Designing a nanobody against the MGS-like domain of carbamoyl phosphate synthase

The target is the MGS-like domain of the carbamoyl phosphate synthase large chain from Macrococcus caseolyticus: LQVKDHGTVLITVADKDKAEALGLAKRFHEVGYRIMATSGTAKLLKENDIPVVEVSKIGNEFNLLDVIRDGHVQIVINTMTKGKQIERDGFQIRRDSVDNGVPCLTSLDTARALLEVIESMTFNMNQM

The starting nanobody, numbered sequentially rather than by an antibody scheme: EVQLVESGGGLVQAGGSLRLSCVASGITSDNFVLAWYRQPPGNERDWVATISNRIIKYADSVKGRFTVSRDNAKNTLYLQMNSLEPEDTATYYCWDIYTNIWGQGTLVTVSS

All structures and outcomes here are computational predictions, judged at the interface, and none is measured.

The first trial changes T to V at position 50 and N to S at 53, both in the binder's CDR2, and I to L at 97 in CDR3. The result is a far better predicted binder. V50 still rests on target F62, L97 keeps isoleucine's contacts with target V53 and F62, and S53 hydrogen bonds to target D70, as asparagine did through its backbone. Binder S52 and K57 come off F62. Such similar contacts don't explain the gain, and no single edit can be credited. All three are carried forward.

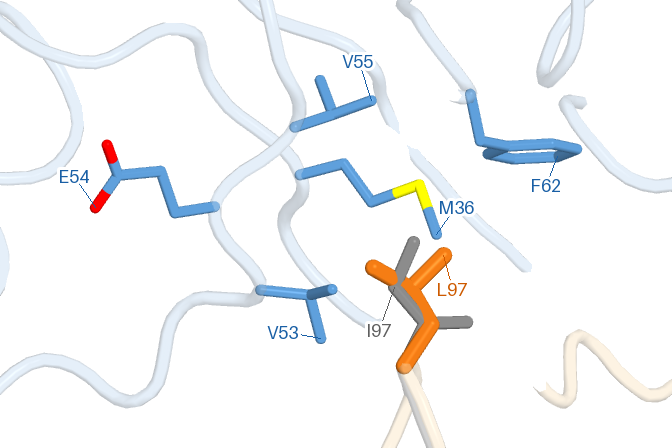
I to L at binder position 97 near target V53, V55 and F62, with the old side chain gray, the new one orange and target residues blue. Each close-up shows one of several predicted models, with close polar atoms joined by dashes; only those that persist from model to model count as bonds in the text.

Next come S to I at position 53, L to K at 97 and Y to D at 98. Together they are expected to hurt badly, and the binder can no longer be placed reliably. Isoleucine lacks a hydroxyl to offer target D70, while charges replace the side chains that lay against target V53, F62, R34 and M36. Burying charge on a largely nonpolar patch is a plausible cause.

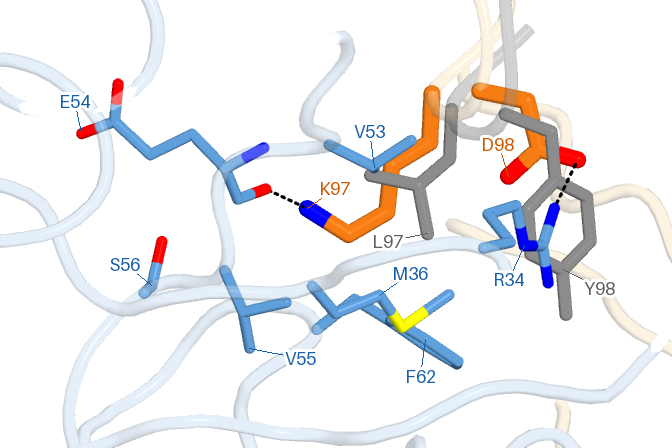
L to K at 97 and Y to D at 98, near target R34, M36, V53 and F62.

Changing S to Y at position 52 in CDR2 is predicted to be very harmful, leaving no dependable docking. The serine hydrogen bonds to target D70. Tyrosine also has a hydroxyl, but at the end of a large ring that probably has no room here.

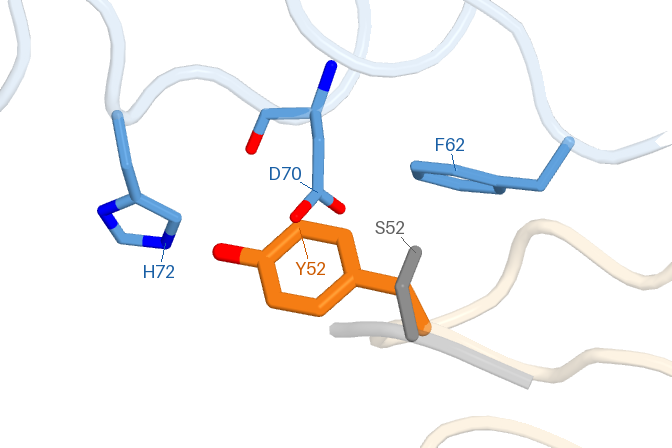
S to Y at 52, laid onto the earlier design's pose, with target F62, D70 and H72.

The next trial combines V to F at position 33 in CDR1, S to N at 53 and L to F at 97. This is a much poorer predicted binder. F33 keeps target F62 and reaches D70, while F97 leaves target V53 and F62 for M36 and V67. Binder N53 only grazes D70, and the hydrogen bond there is gone. The added rings may push CDR2 out of register.

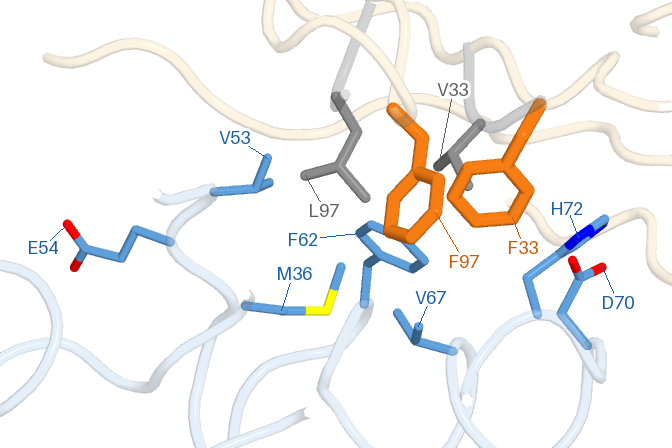
L to F at 97 and V to F at 33, among target M36, V53, F62, V67 and D70.

On its own, I to F at position 55 in CDR2 is expected to hurt a great deal. Isoleucine lies against target F62 and D66, whereas the ring touches D70 instead. Binder R54 loses its backbone hydrogen bond to D70, and L97 slides from target V53 to M36. A compact aliphatic side chain seems to fit better against this helix.

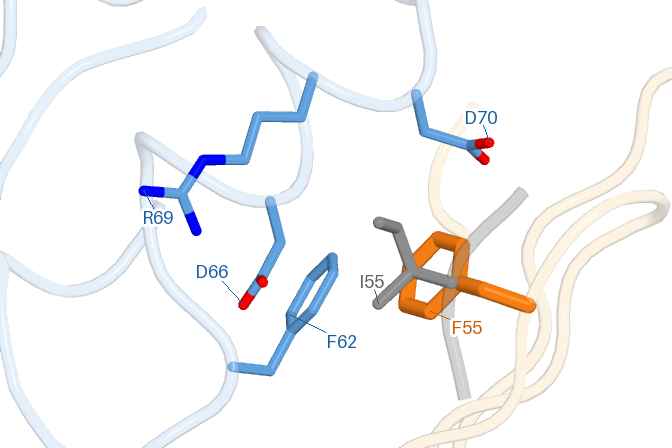
I to F at 55, beside target F62, D66, R69 and D70.

Pairing N to R at position 31 in CDR1 with R to Y at 54 in CDR2 is predicted to be severely harmful, and no convincing complex emerges. N31 sat against target H72, and R54 packed and hydrogen bonded at target D70. Removing a positive charge beside that aspartate could matter, as could crowding H72.

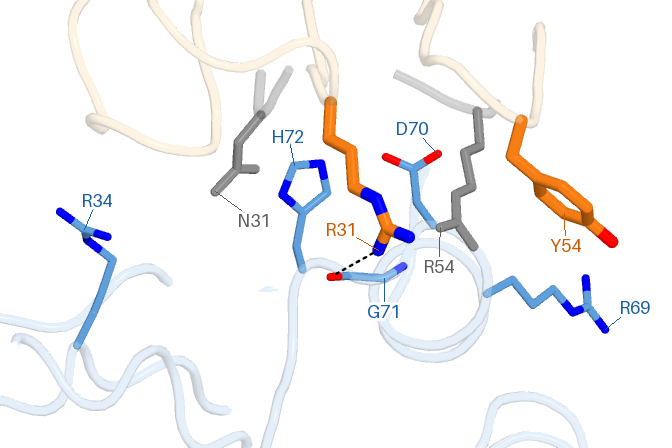
R to Y at 54 and N to R at 31, near target R69, D70 and H72.

With S to R at position 52 and L to V at 97, the design is a far poorer predicted binder. R52 forms salt bridges with target D66 and D70, but the whole binder shifts. V97 ends up on target I58, binder V33 and V50 leave target F62, and framework W47 leaves target E61. The new charge pairs apparently cannot repay the lost packing.

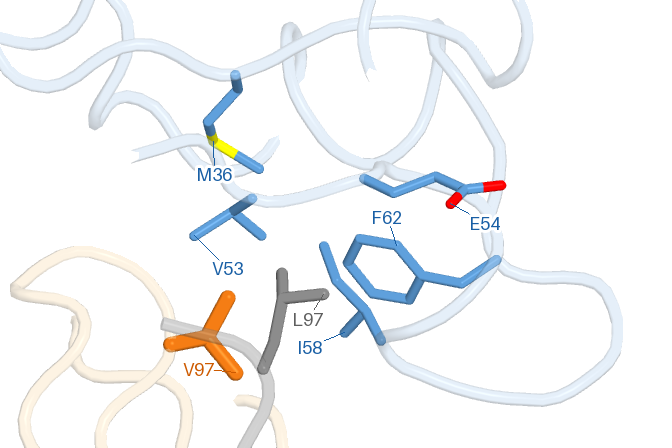
L to V at 97, with target V53, I58 and F62.

Another pair, S to T at position 52 and Y to R at 98, is expected to hurt. T52 touches target F62 but gives up serine's hydrogen bond to D70, and binder R54 loses its hydrogen bonds there too. R98 bonds to target R34 through its backbone, without tyrosine's packing on R34 and M36. Either loss could be responsible.

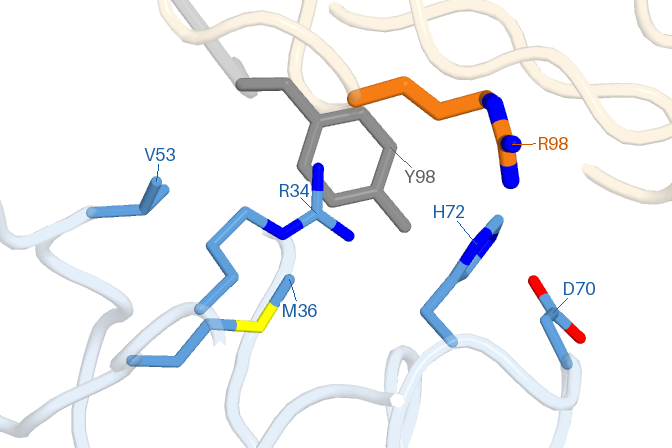
Y to R at 98, near target R34, M36 and H72.

Changing R to S at position 54 along with L to V at 97 is predicted to do substantial harm. S54 still hydrogen bonds to target D70 but lacks arginine's packing and backbone interactions. V97 only brushes target M36, V53 and F62. Both side chains are shorter, which probably loosens the fit at both loops.

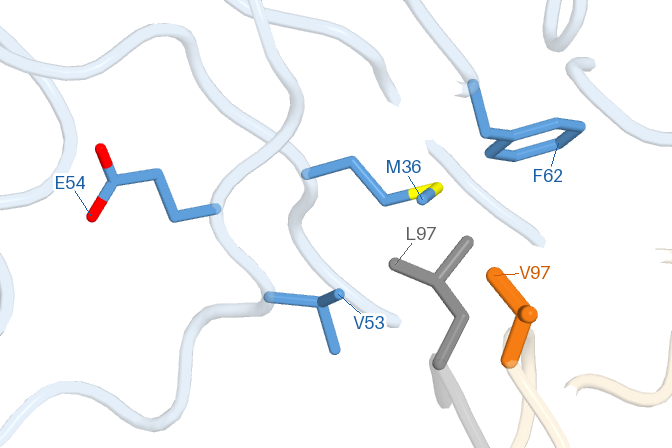
L to V at 97, facing target M36, V53 and F62.

Replacing F with G at position 32 in CDR1 gives a much poorer predicted binder. The phenylalanine hardly meets target D70, and glycine makes no consistent contact, so direct packing doesn't explain this. However, binder I55 comes off target F62, and R54 loses its bond to the D70 backbone. The residue may help support the neighboring loops.

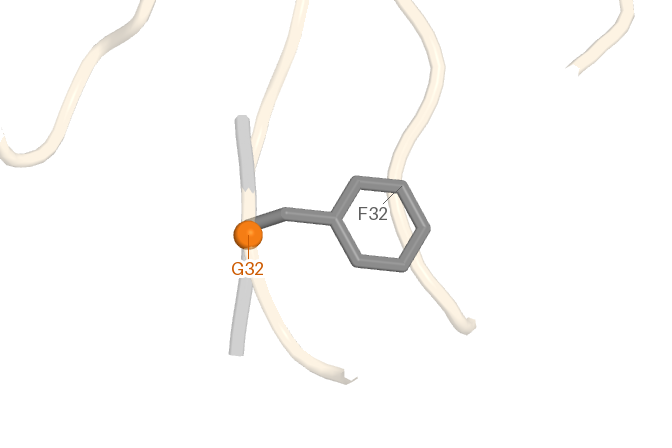
F to G at 32, with no target residue near enough to be drawn.

The edit K to I at position 57 in CDR2 is expected to hurt severely, and the binder finds no trustworthy placement. Lysine donates hydrogen bonds to the backbone of target N60 and E61 and forms a salt bridge with D66. Isoleucine can do neither, which suggests that this positive charge anchors the binder.

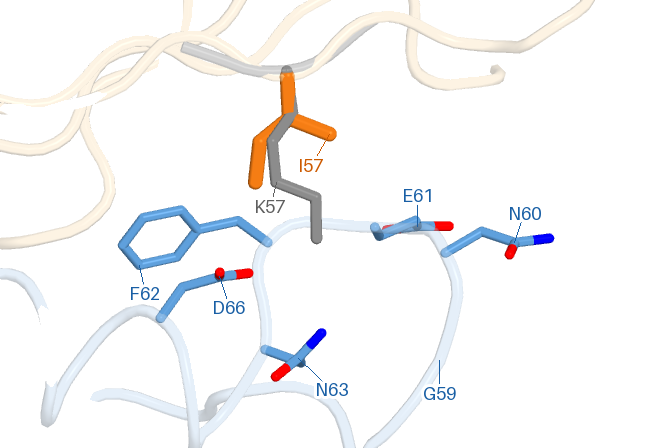
K to I at 57, laid onto the earlier design's pose, with target N60, E61 and D66.

Now L to V at position 97 is tried alone, and it is predicted to be very harmful. Valine keeps target F62 but no longer reaches target V53, and binder R54 loses its hydrogen bonds to D70. Leucine's extra reach seems to help seat the whole binder. This edit could also account for much of the harm in the earlier combinations containing it.

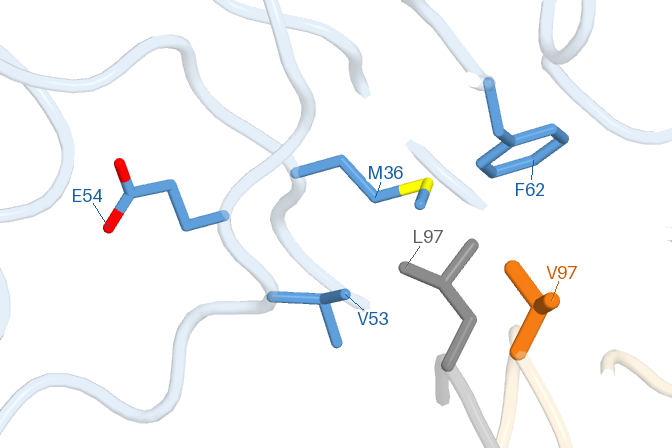
L to V at 97, near target M36, V53 and F62.

The following trial brings together V to F at position 33, K to R at 57 and L to F at 97. It yields a poorer predicted binder. R57 preserves lysine's bonds to target N60, E61 and D66. F33 spreads onto target D66, V67 and D70, and F97 adds target M36 and V67. Yet binder R54 again loses its hydrogen bonds to D70, so the extra bulk may come at the expense of CDR2's fit.

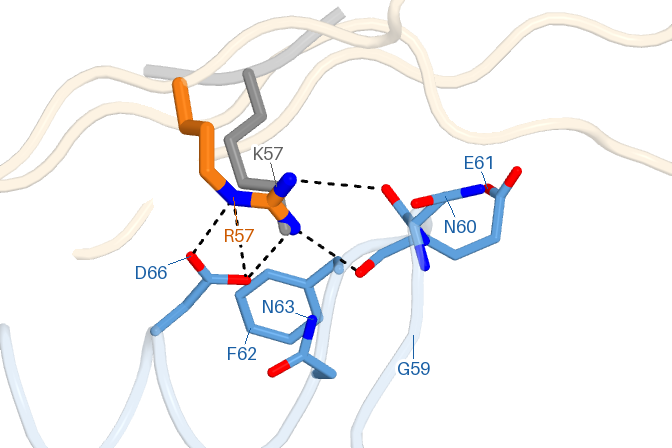
K to R at 57, beside target N60, E61 and D66.

Changing only S to N at position 53, which restores the starting residue, is predicted to be helpful. Serine simply hydrogen bonded to target D70. Asparagine packs against it, bonds to it through the binder backbone and also engages D70's own backbone. Binder S52 regains target F62, although R54 gives up its bond to the D70 backbone. The fuller grip from N53 likely explains the gain, and this becomes the best design so far.

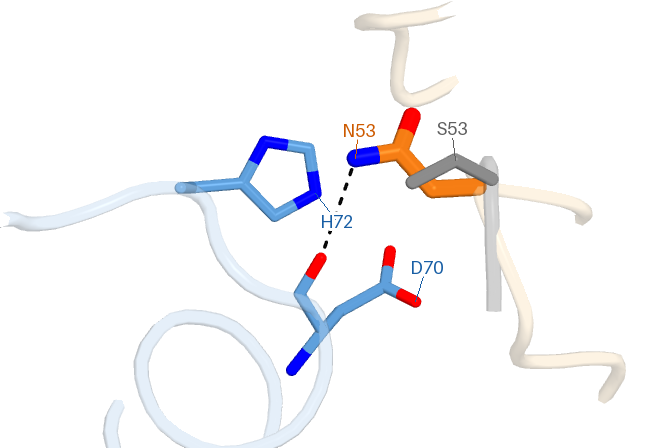
S to N at 53, with target D70 and H72.

On that design, V to T at position 50 and S to G at 52 are expected to help. T50 packs against target F62 just as valine did. G52 gives up serine's hydrogen bond and barely meets F62 or D70, but binder I55 now reaches target R69 and K57 settles against E61 and F62, while L97 leaves F62. Removing a side chain may let CDR2 lie closer, though neither edit is tested alone. Both are kept in the best design so far.

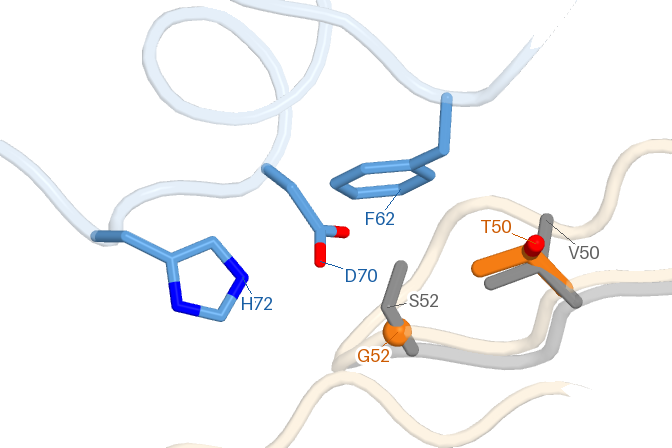
S to G at 52 and V to T at 50, near target F62, D70 and H72.

In CDR3, L to F at position 97 with Y to R at 98 makes a far poorer predicted binder. F97 keeps target V53 and V55 and adds M36 and V67. Y98, however, had packed on target R34, M36 and H72 and hydrogen bonded to H72. R98 loses all this and puts a positive charge beside R34, where repulsion is likely.

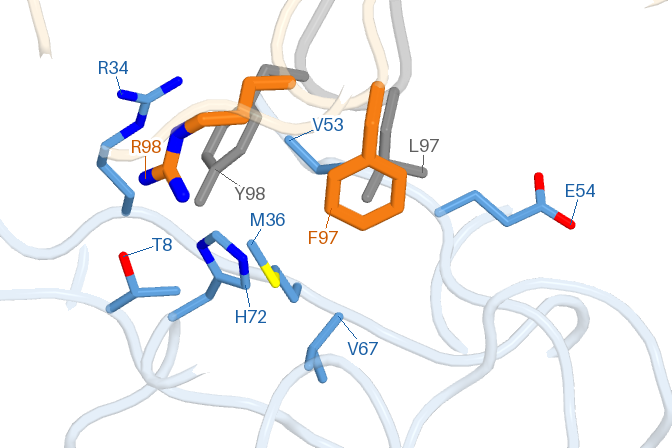
L to F at 97 and Y to R at 98, among target R34, M36, V53 and H72.

In CDR1, N to H at position 31 and F to L at 32 are predicted to be harmless, with no real gain. The old residues only skim target D70, G71 and H72. H31 brushes target R34, and L32 makes no lasting contact. Leucine may supply enough bulk to support the loops where glycine did not. The best design so far stays as it is.

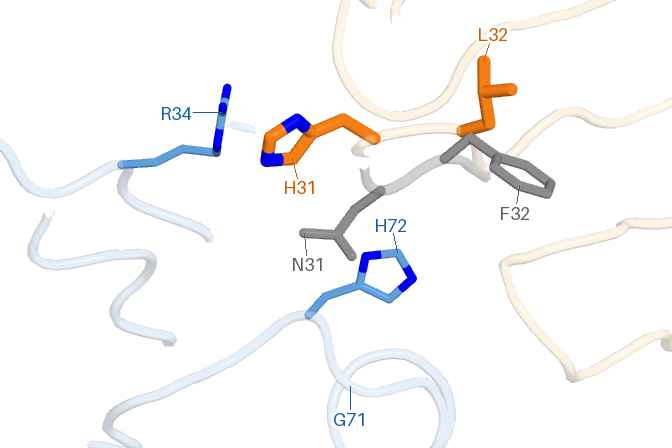
N to H at 31 and F to L at 32, near target R34, G71 and H72.

Combining F to T at position 32 with Y to R at 98 is expected to hurt considerably. T32 scarcely reaches target H72. R98 again trades tyrosine's packing and hydrogen bond for a like charge near target R34, and binder L97 slips off target V55. The arginine is a likely culprit, but the smaller residue at 32 may contribute.

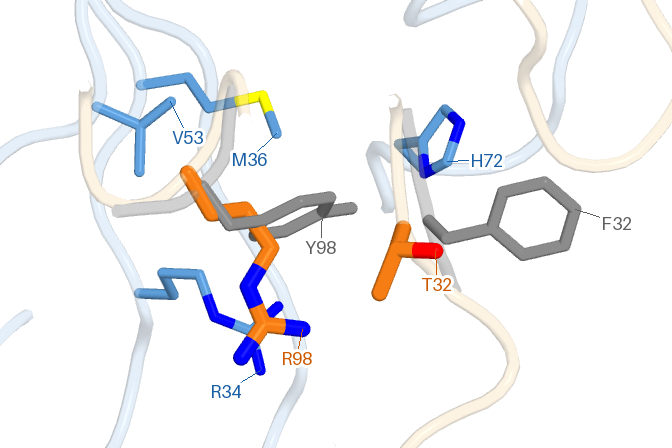
Y to R at 98 and F to T at 32, with target R34, M36 and H72.

A further trial changes T to M at position 50, R to E at 54 and K to Y at 57. The set is predicted to be highly harmful, with no credible bound arrangement. Methionine adds bulk where threonine met target F62, glutamate replaces the arginine beside acidic target D70, and tyrosine cannot form lysine's salt bridge with target D66. Any of these might be enough.

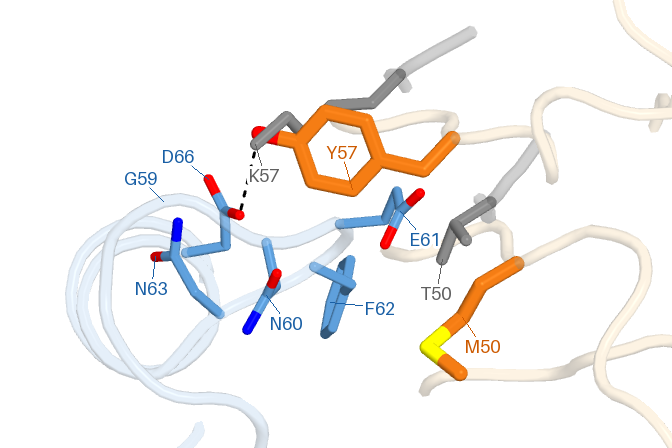
K to Y at 57 and T to M at 50, near target N60, E61, F62 and D66.

The best design overall is the one made by V to T at position 50 and S to G at 52: EVQLVESGGGLVQAGGSLRLSCVASGITSDNFVLAWYRQPPGNERDWVATIGNRIIKYADSVKGRFTVSRDNAKNTLYLQMNSLEPEDTATYYCWDLYTNIWGQGTLVTVSS

It is a far better predicted binder than the start, and its interface is modelled with confidence. With positions 50 and 53 back at their original residues, it differs only by S to G at 52 and I to L at 97.

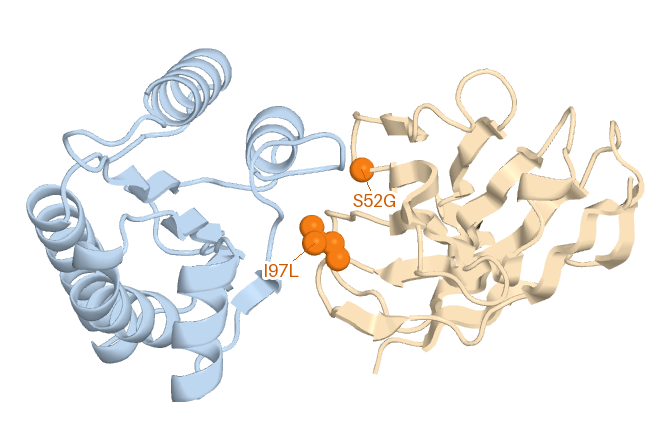
The whole final complex, with the target pale blue, the binder pale orange and side chains that differ from the start as orange spheres.

The predictions favor a binder that surrounds target F62 with modest side chains, here V33, T50 and I55, while framework Y37 and W47 meet the adjoining target loop at E61. They favor a positive hydrogen bond donor at binder position 57 for target N60, E61 and D66. Lysine serves well, and arginine keeps those contacts but appears only in a poorer combination. Around target D70, they favor N53 and R54, with a very small residue at 52, glycine in the best design.

In CDR3, the predictions favor leucine at 97 against target V53 and V55, and tyrosine at 98 against target R34, M36 and H72. Binder position 32 seems to need some hydrophobic bulk despite its slight contact. They disfavor large residues at 52, phenylalanine at 55, valine at 97 and losing the charge at 57. Phenylalanine at 33 or 97, replacements for R54 and charges at 97 or 98 also fare poorly, though only in combinations. Added contacts are not expected to help when they unseat CDR2 from target F62 and D70.